The target was a RimJ/RimL family protein N-acetyltransferase from Alphaproteobacteria, and the sequence used may be a single domain of it.

Target sequence: MFSVRIDDELELALLVPKYARQNYDIIAAEQDYLNQWLHWPKDTKSYDDLNKFAVESIKEFADGKSMTCAIVYNGAAVGCCGFNSITPTLKKALIGYWLGSEFQGKGIMTRVVKFLIQYGFDELGLEKIETAHAVGNVPSQKVILAAGFEQEGVIKNAENLHGKIVDHVIYGICK

Starting design, a 70-residue minibinder: MKSRAAQKEVFIFLLDAQQKALRNGKTDEEDIEDFRYVLRIILEQMRKNRNDDDDDDDEEEEEKKRRRRF

The predicted pose of the binder on its target:
Amino acid sequence: MFSVRIDDELELALLVPKYARQNYDIIAAEQDYLNQWLHWPKDTKSYDDLNKFAVESIKEFADGKSMTCAIVYNGAAVGCCGFNSITPTLKKALIGYWLGSEFQGKGIMTRVVKFLIQYGFDELGLEKIETAHAVGNVPSQKVILAAGFEQEGVIKNAENLHGKIVDHVIYGICK
Amino acid sequence: MKSRAAQKEVFIFLLDAQQKALRNGKTDEEDIEDFRYVLRIILEQMRKNRNDDDDDDDEEEEEKKRRRRF
């Protein structure tokens, strides 16, 4: 509903209950896969947990603090993406995303990330977009480089990923 | 520094366009209910921001931990 179309098979939508339920089903079924590089899937133990996140994301959207979207592929939610944080004084935002395992290898995330970059520049007036991945997350690195990001550094001890402290590679792209 | 204001203007325009499409399109009842549910959350949040003179930013920090990051 609250959505923008990318192409004939992809759109981004606010995390309305319909899409939140579809995303929860993926999270519940793919715990091992998603927990590999994400810290939070193990803490999403019911639809109610995801619904709380969805409601807060809608409030943050209304406040201009973030934009969290379902990735809608041929009418069904298959993941999330968006601007995890927006820093108005710098006209800057941070992109994050995840995609269900069955939808990998179709170019979906690269199309989504390229769209978010252009949307951020053209519609939100951003001057810079940043993203990051944990060292070793090769699939995410490929998406980031294909979208035109440049590496800006490595932050050591950036995240506690299920008890393992990992480094992040940090990227930016300027308007 | 109008990035937040510009974001709100664009999304308000998208909300209006989607509301018009719902009125004119063949959308099922669940989609209409989800639309109304989300719209109410947005409008209430926007009203709260206009009227909120005492903002304890510390309480907002607690919710940042739930952001979905890589």

The site ran from the target's N-terminal Met1 and Phe2, past Val16, Pro17 and Lys18, to a helix bearing Val55, Ile58, Phe61 and Asp63. The binder's second helix lay across this largely nonpolar surface, while its tail reached target Gly96 and Tyr97. Every structure and outcome here came from computational prediction, with no binding measured.

Each round altered the incumbent, meaning the best design so far. Changed residues always belong to the binder, and the residues they contact belong to the target.

## Round 1: Gln7Gly and Asp34Glu

Gln7, in the first helix, had no steady contact. Asp34, in the second, lay against target Val16 and Pro17 and hydrogen-bonded to the Lys18 backbone. With both changes, the binder was predicted to bind about as strongly, and the incumbent stayed.

Glu34 bonded to the target's Met1 backbone instead, and Gly7 grazed Ala62. The binder shifted, and its Asp31 lost a salt bridge to target Lys18. The gains and losses may have cancelled.

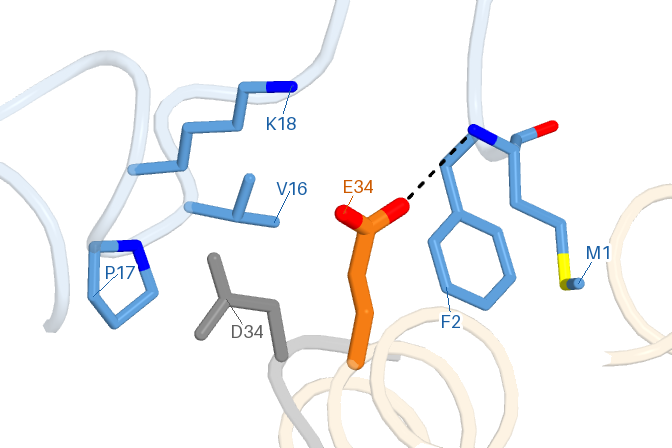
Asp34Glu, with the old side chain in gray, the new one in orange, and target Met1, Val16, Pro17 and Lys18 in blue. Only one of the repeated predictions is pictured each time, with dashes for its possible hydrogen bonds; only those that persist from model to model count as bonds in the text.

## Round 2: Arg4His, Ile41Trp, Glu63Asn and Phe70Ser

Ile41, in the second helix, rested on target Val55 and Ile58, and the tail's Phe70 on Gly96 and Tyr97. Arg4 and Glu63 had no stable partners. In the model, this variant came out far behind the incumbent.

It could not be placed reliably on the target. Tryptophan may have been too bulky at position 41, but no change could be singled out.

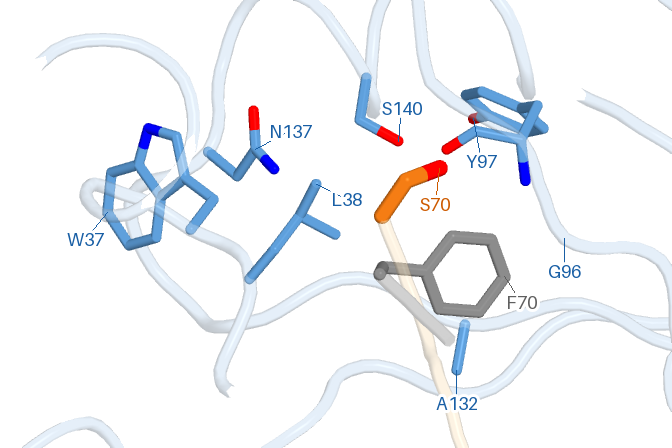
Phe70Ser laid onto the earlier design's pose, near target Leu38, Gly96 and Tyr97.

## Round 3: Glu9Arg and Tyr37Trp

Glu9, in the first helix, made no lasting contact, and Tyr37, in the second, touched only target Pro17. Judged against the incumbent, the pair conferred improved predicted binding, and both changes were carried forward.

In a shifted pose, Trp37 spanned target Pro17, Ala54, Val55 and Ile58, while Arg9 lay against Leu124. The broad indole ring plausibly covered nonpolar surface that tyrosine had missed, although arginine may have shared the credit.

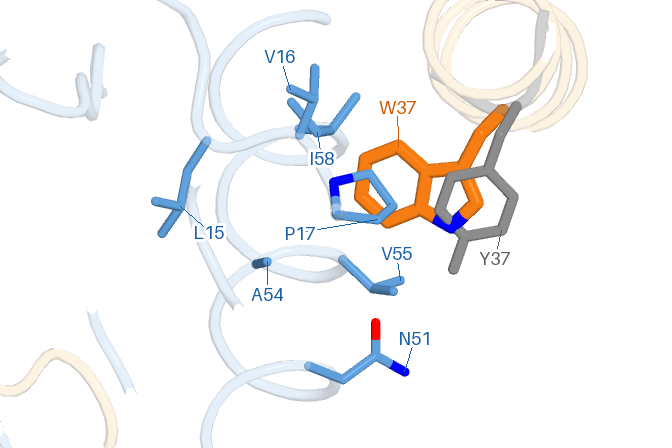
Tyr37Trp among target Pro17, Ala54, Val55 and Ile58.

## Round 4: Trp37Val and Phe70Trp

Trp37 held its newly gained patch, and Phe70 now touched target Cys80, Asn84, Gly96, Tyr97 and Trp98. Edited this way, the binder was expected to bind less strongly.

No dependable pose emerged. Valine was probably too short to bridge target Pro17 and the neighboring helix, though the larger tail residue could also have mattered.

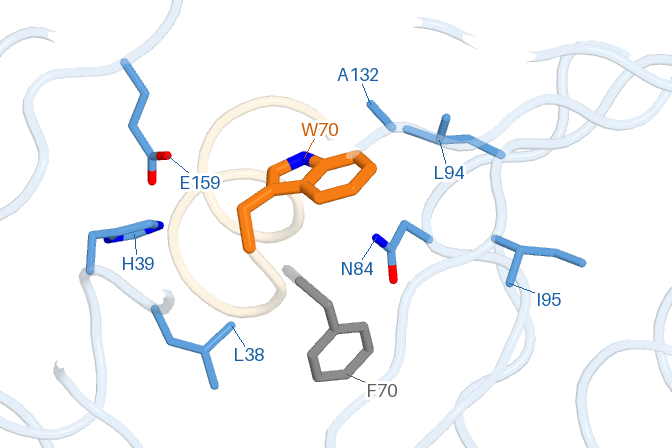
Phe70Trp near target Leu38, His39, Asn84 and Leu94.

## Round 5: Ser3Arg, Phe11Ile, Phe13Leu and Gln18Ala

Of these first-helix residues, only Phe13 had steady contacts, with target Phe2, Leu14 and Phe61. The variant came out ahead in the prediction and became the incumbent, with all four changes.

The binder shifted, with Leu13 still touching target Phe2 and Phe61. Ile11 and Ala18 had no steady partners, and Arg3 sat near the like-charged target Lys65. These contacts did not explain the gain.

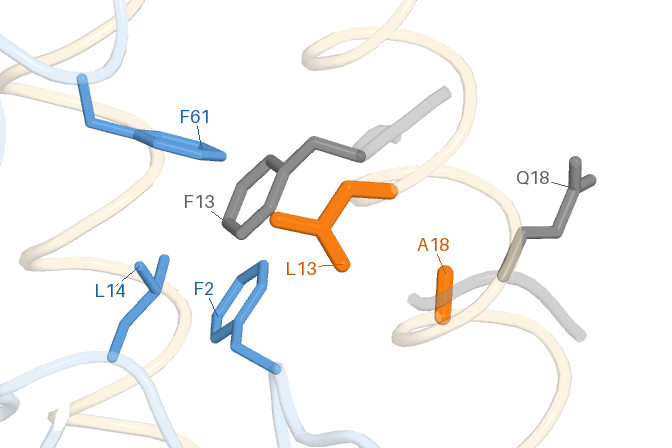
Phe13Leu and Gln18Ala, with target Phe2, Leu14 and Phe61.

## Round 6: Arg9His, Leu14Ala, Asp34Glu and Val38Leu

Arg9 touched target Leu124, while Leu14 and Val38 met Phe2 from the first and second helices. Asp34 lay along Val16, Pro17 and Lys18. Together, the changes conferred greatly diminished binding in the model.

His9 hydrogen-bonded to target Tyr119, Ala14 kept Phe2, and Leu38 added Leu14, Val16 and Ile58. However, the binder moved, Glu34 retained only Val16, and binder Glu30 and Asp31 both left target Lys18. The extra packing may have come at the cost of that polar anchor.

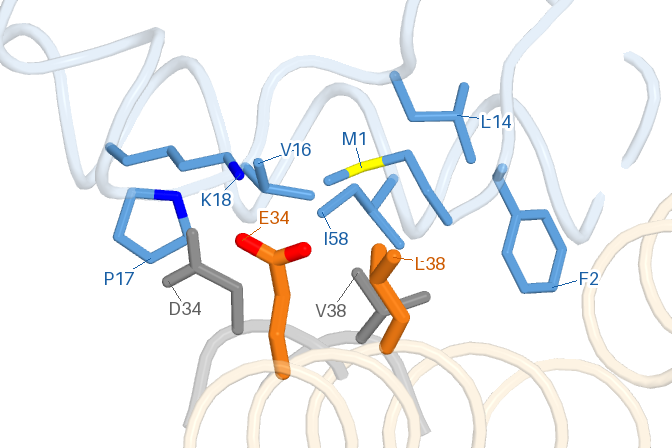
Val38Leu and Asp34Glu, with target Phe2, Val16, Lys18 and Ile58.

## Round 7: Lys2Tyr, Asp31Met, Val38Leu and Asn49Tyr

Lys2, at the binder's N-terminus, brushed target Pro88. Along the second helix, Asp31 paired with target Lys18, Val38 touched Phe2, and Asn49 hydrogen-bonded to Asp63. The resulting binder was predicted to bind less strongly.

Tyr2 bonded to the target's Pro88 backbone, and Leu38 again reached further. Met31 moved to target Met1, while Tyr49 merely leaned on Asp63. Giving up polar partners for two charged target residues was a likely cost.

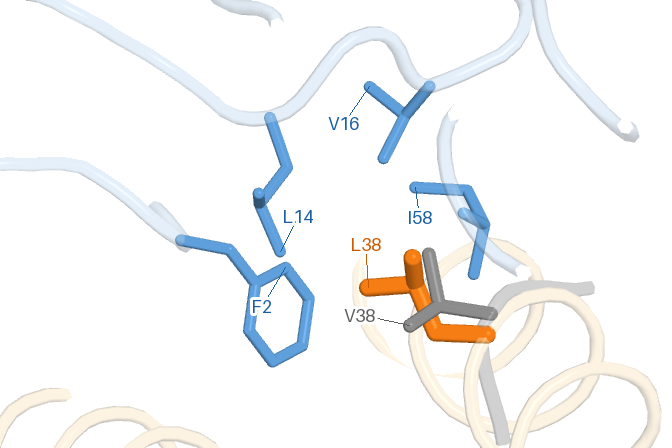
Val38Leu beside target Phe2, Leu14, Val16 and Ile58.

## Round 8: Asp34Asn, Ile41Gly, Asn49Gln and Arg69Lys

Asp34 and Asn49 hydrogen-bonded to target Lys18 and Asp63, respectively. Ile41 covered Val55, Ile58 and Lys59, and the tail's Arg69 skimmed Trp40 and Asn84. This combination fell behind the incumbent in the prediction.

In the shifted complex, Lys69 gained a salt bridge to target Glu60, but Asn34 and Gln49 lacked the old hydrogen bonds, and Gly41 scarcely reached Ile58. Glycine removes side-chain packing and tends to destabilize helices, making it a reasonable suspect.

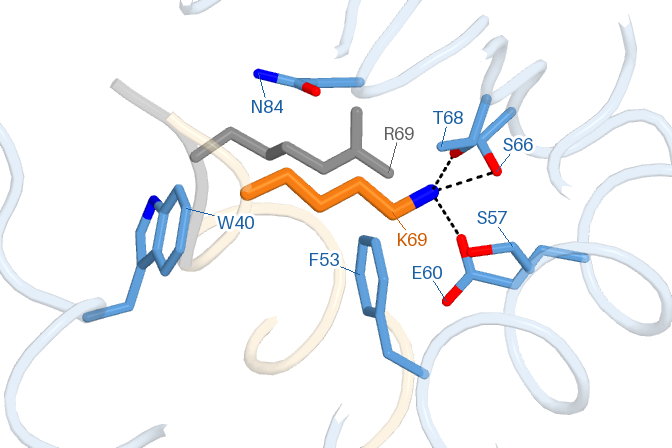
Arg69Lys near target Phe53, Glu60, Ser66 and Asn84.

## Round 9: Ala17Leu and Val38Ile

Ala17, in the first helix, and Val38 both touched target Phe2. Relative to the incumbent, enlarging them conferred weaker modelled binding.

Ile38 added target Leu14, Val16 and Ile58, while Leu17 only grazed Met1. Binder Asp31 and Asp34 lost their bonds to target Lys18, although Glu30 formed a salt bridge there. Space around target Phe2 may have been too tight for the added bulk.

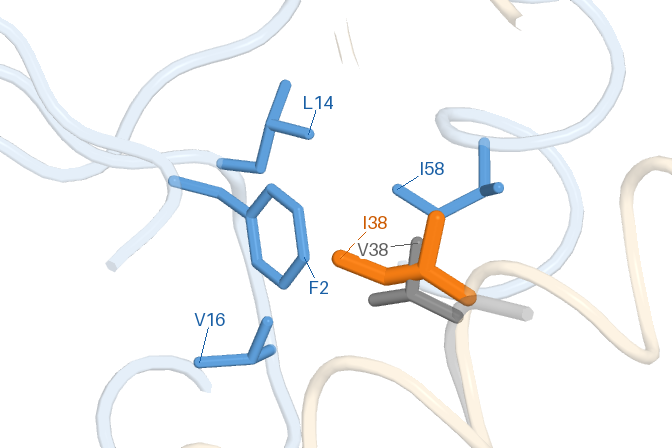
Val38Ile with target Phe2, Leu14, Val16 and Ile58.

## Round 10: Ala6Val and Asn24Ser

In the first helix, Ala6 lightly touched target Ala62, Asp63 and Gly64, and Asn24 had no steady partner. With these changes, the binder was expected to bind about as strongly, so neither was kept.

Val6 settled against target Gly64 and Pro88, while Ser24 remained free. The pose moved, bringing binder Met1 onto target Pro88 but taking binder Leu13 off target Phe61, perhaps an even trade.

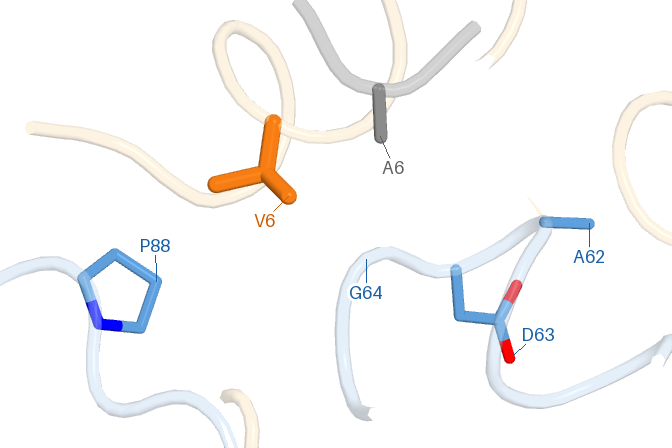
Ala6Val beside target Ala62, Asp63, Gly64 and Pro88.

## Round 11: Ala17Ser, Ala21Phe, Trp37Phe and Arg69His

Ala17 touched target Phe2, and Ala21, a turn further on, brushed Met1. Trp37 covered Val16, Pro17, Ala54, Val55 and Ile58, while Arg69 skimmed Trp40 and Asn84. The model placed this variant behind the incumbent.

After a shift, Ser17 kept target Phe2, Phe21 rested on Met1, and His69 had no stable contact. Phe37 missed Val16 and Ala54, consistent with that patch suiting the larger ring, though this change was not isolated.

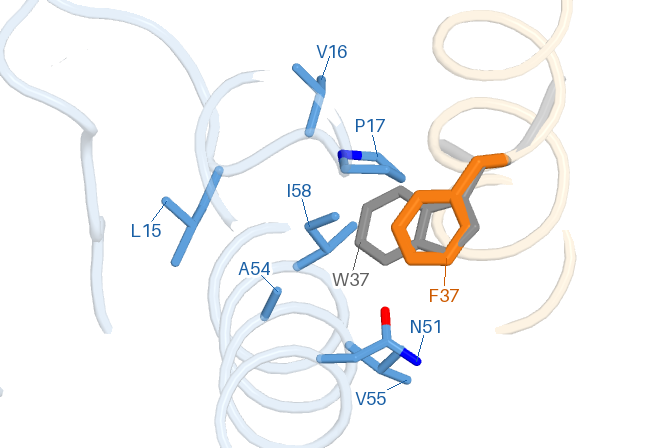
Trp37Phe among target Val16, Pro17, Ala54, Val55 and Ile58.

## Round 12: Leu13Lys, Asp34Glu, Gln45Asn and Lys65Asn

Leu13 touched target Phe2 and Phe61, and Asp34 lay along Val16, Pro17 and Lys18. Gln45, in the second helix, contacted Lys59 and Ala62 and hydrogen-bonded to Asp63. Binder Lys65, in the third helix, was unengaged. The set conferred diminished predicted binding.

Lys13 exchanged its aromatic neighbors for a hydrogen bond to target Tyr119. Glu34 kept only Val16, Asn45 preserved its bond but lost Ala62, and Asn65 made glancing contacts. Reduced nonpolar packing and the loss of contacts with target Lys18 probably both hurt.

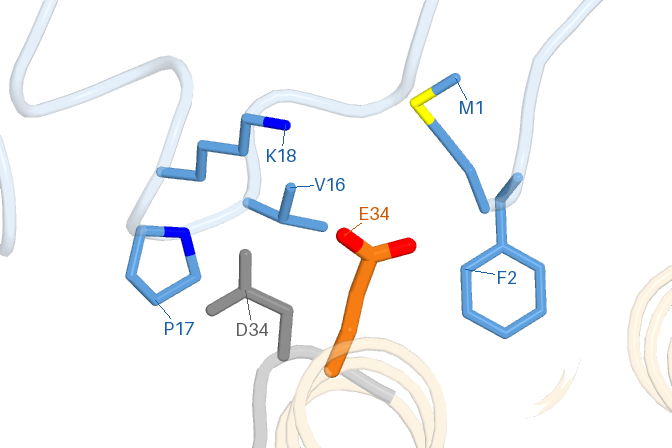
Asp34Glu near target Val16, Pro17 and Lys18.

## Round 13: Arg69Lys and Phe70Val

Arg69 skimmed target Trp40 and Asn84, while Phe70 lay on Leu94, Ile95 and Gly96. The edited binder was predicted to bind about as strongly as the incumbent, which stayed.

The pose shifted, and neither new residue held a steady contact. That suggested the tail contributed little.

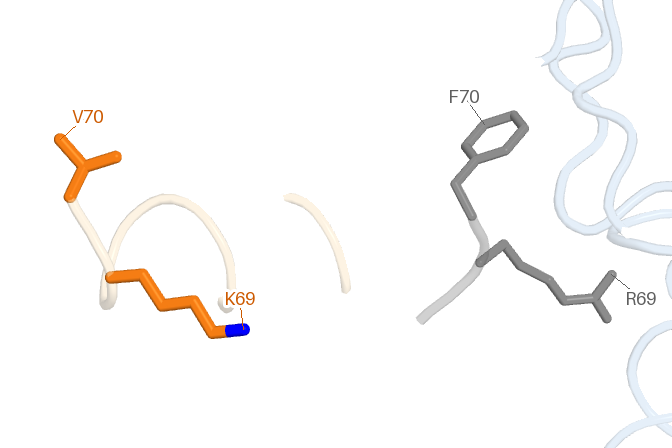
Phe70Val and Arg69Lys, with the old binder laid onto the new pose and no target residue close enough to draw.

## Round 14: Leu13Ser, Leu14Tyr, Ala17Leu and Lys65Arg

Leu13, Leu14 and Ala17 all met target Phe2, with Leu13 also reaching Phe61. Binder Lys65 had no regular partner. This variant trailed the incumbent in the model.

The binder shifted, and Tyr14 touched target Phe2 and Phe61, but Ser13 and Leu17 both left Phe2. Arg65 stayed free. A polar residue at 13 and added bulk at 17 may each have disturbed this nonpolar cluster.

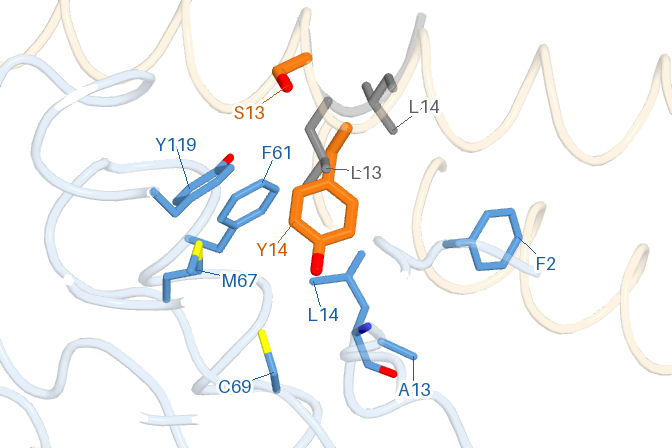
Leu14Tyr and Leu13Ser near target Phe2 and Phe61, with the old binder laid onto the new pose.

## Round 15: Glu62Met and Arg69Pro

Glu62, in the third helix, had no lasting contact, and Arg69 only brushed target Trp40 and Asn84. The pair conferred essentially no change in computed binding and was set aside.

Met62 remained unengaged, and Pro69 grazed target His39 and Asn84. Binder Arg68 gained a salt bridge to target Glu60, apparently worth little at this exposed end.

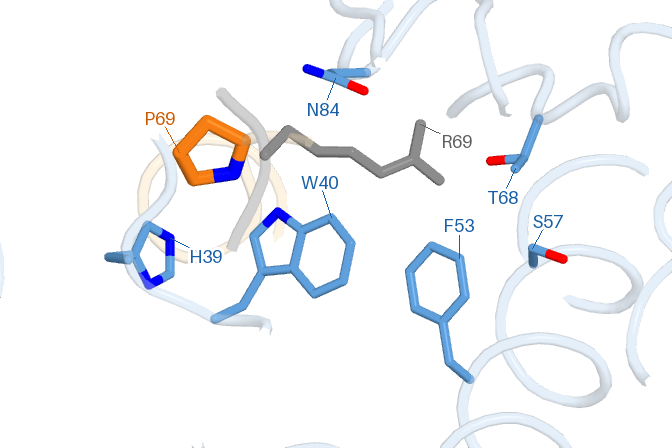
Arg69Pro near target His39, Trp40 and Asn84.

## Round 16: Lys65Arg and Arg66Lys

Neither residue, at the junction of the third helix and tail, touched the target consistently. With the two swapped, the binder was expected to bind about as strongly, and the incumbent remained.

Arg65 lightly touched target Glu60, Lys65, Asn84 and Ser85, while Lys66 stayed free. Both changes preserved charge at the periphery, which likely explained the tie.

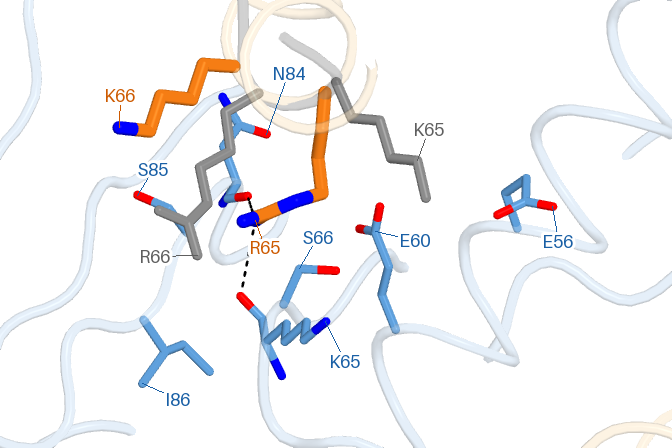
Lys65Arg and Arg66Lys near target Glu60, Lys65, Asn84 and Ser85.

## Round 17: Ala17Leu and Phe35Leu

Ala17 touched target Phe2, and Phe35, in the second helix, covered both Met1 and Phe2. The prediction put this variant behind the incumbent.

Both leucines contacted target Phe2, but position 35 lost Met1, and binder Val10 lost target Phe61. Moving bulk from one helix to the other seemed to fit the target's N-terminus less well.

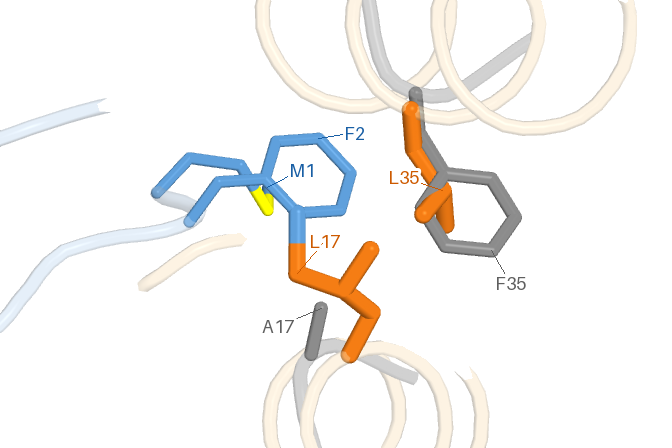
Ala17Leu and Phe35Leu beside target Met1 and Phe2.

## Round 18: Ala6Val and Val10Leu

Ala6 grazed target Ala62, Asp63 and Gly64, while Val10, one turn along, rested on Phe61 and Ala62. Against the incumbent, the pair conferred greatly improved predicted binding, and both changes were kept.

In a shifted pose, Val6 met target Gly64, Ile86 and Pro88, and Leu10 spanned Phe61, Gly64 and Leu124. Binder Met1 formed a backbone hydrogen bond with target Pro88, as in round 10. Since Ala6Val had given no gain there alongside Asn24Ser, leucine's longer nonpolar reach probably mattered, alone or together with valine.

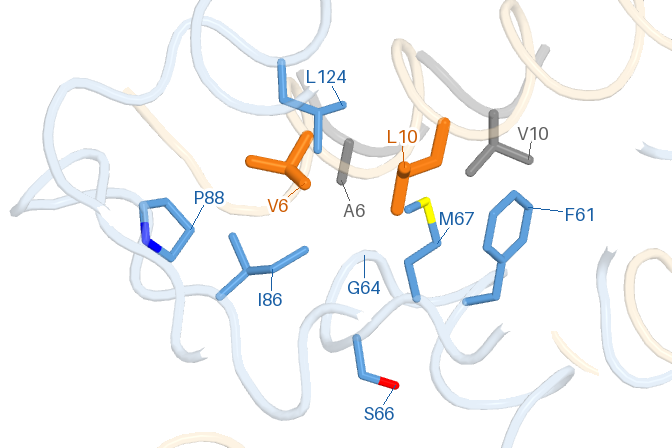
Val10Leu and Ala6Val near target Phe61, Gly64, Ile86, Pro88 and Leu124, with the old binder laid onto the new pose.

## The resulting design

The round 18 variant was the best overall, with a confidently modelled interface and predicted binding far better than the start. It carried Ser3Arg, Ala6Val, Glu9Arg, Val10Leu, Phe11Ile, Phe13Leu, Gln18Ala and Tyr37Trp.

Final sequence: MKRRAVQKRLIILLLDAAQKALRNGKTDEEDIEDFRWVLRIILEQMRKNRNDDDDDDDEEEEEKKRRRRF

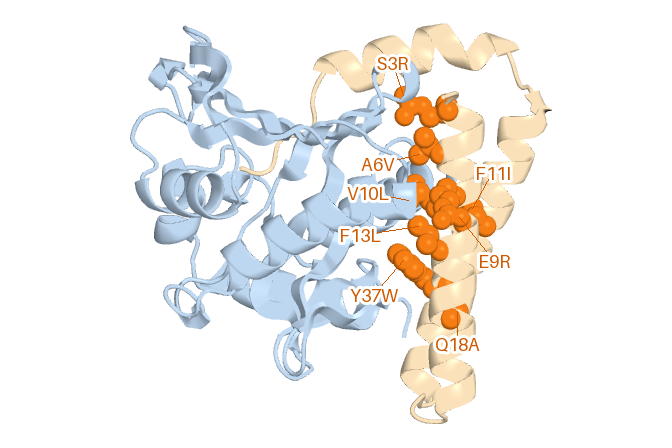
The whole final complex, with the target in pale blue, the binder in pale orange, and side chains that differ from the start as orange spheres.

## What the target wanted

The predictions favored two helices presenting well-fitted nonpolar side chains. On the first, binder Val6 and Leu10 covered the surface around target Phe61, Gly64, Pro88 and Leu124, with Leu13 and Leu14 continuing that face. On the second, the large ring of binder Trp37 bridged target Pro17 and Ile58, supported by binder Ile41 and Ile42, while binder Phe35 covered target Met1.

Polar partners lined the edges. Binder Asp31 paired with target Lys18, binder Gln45 and Asn49 hydrogen-bonded to target Asp63, and binder Arg9 formed a salt bridge with target Glu123.

Because changes always came in groups, the cautions remain inferences. The predictions favored keeping Ala17 and Val38 small and retaining Asp34. They went against variants with smaller residues at 37, polar residues at 13, or glycine or tryptophan at 41. Changes confined to the binder's C-terminal end made little predicted difference, and extra contacts were no guarantee of a gain when existing ones were displaced.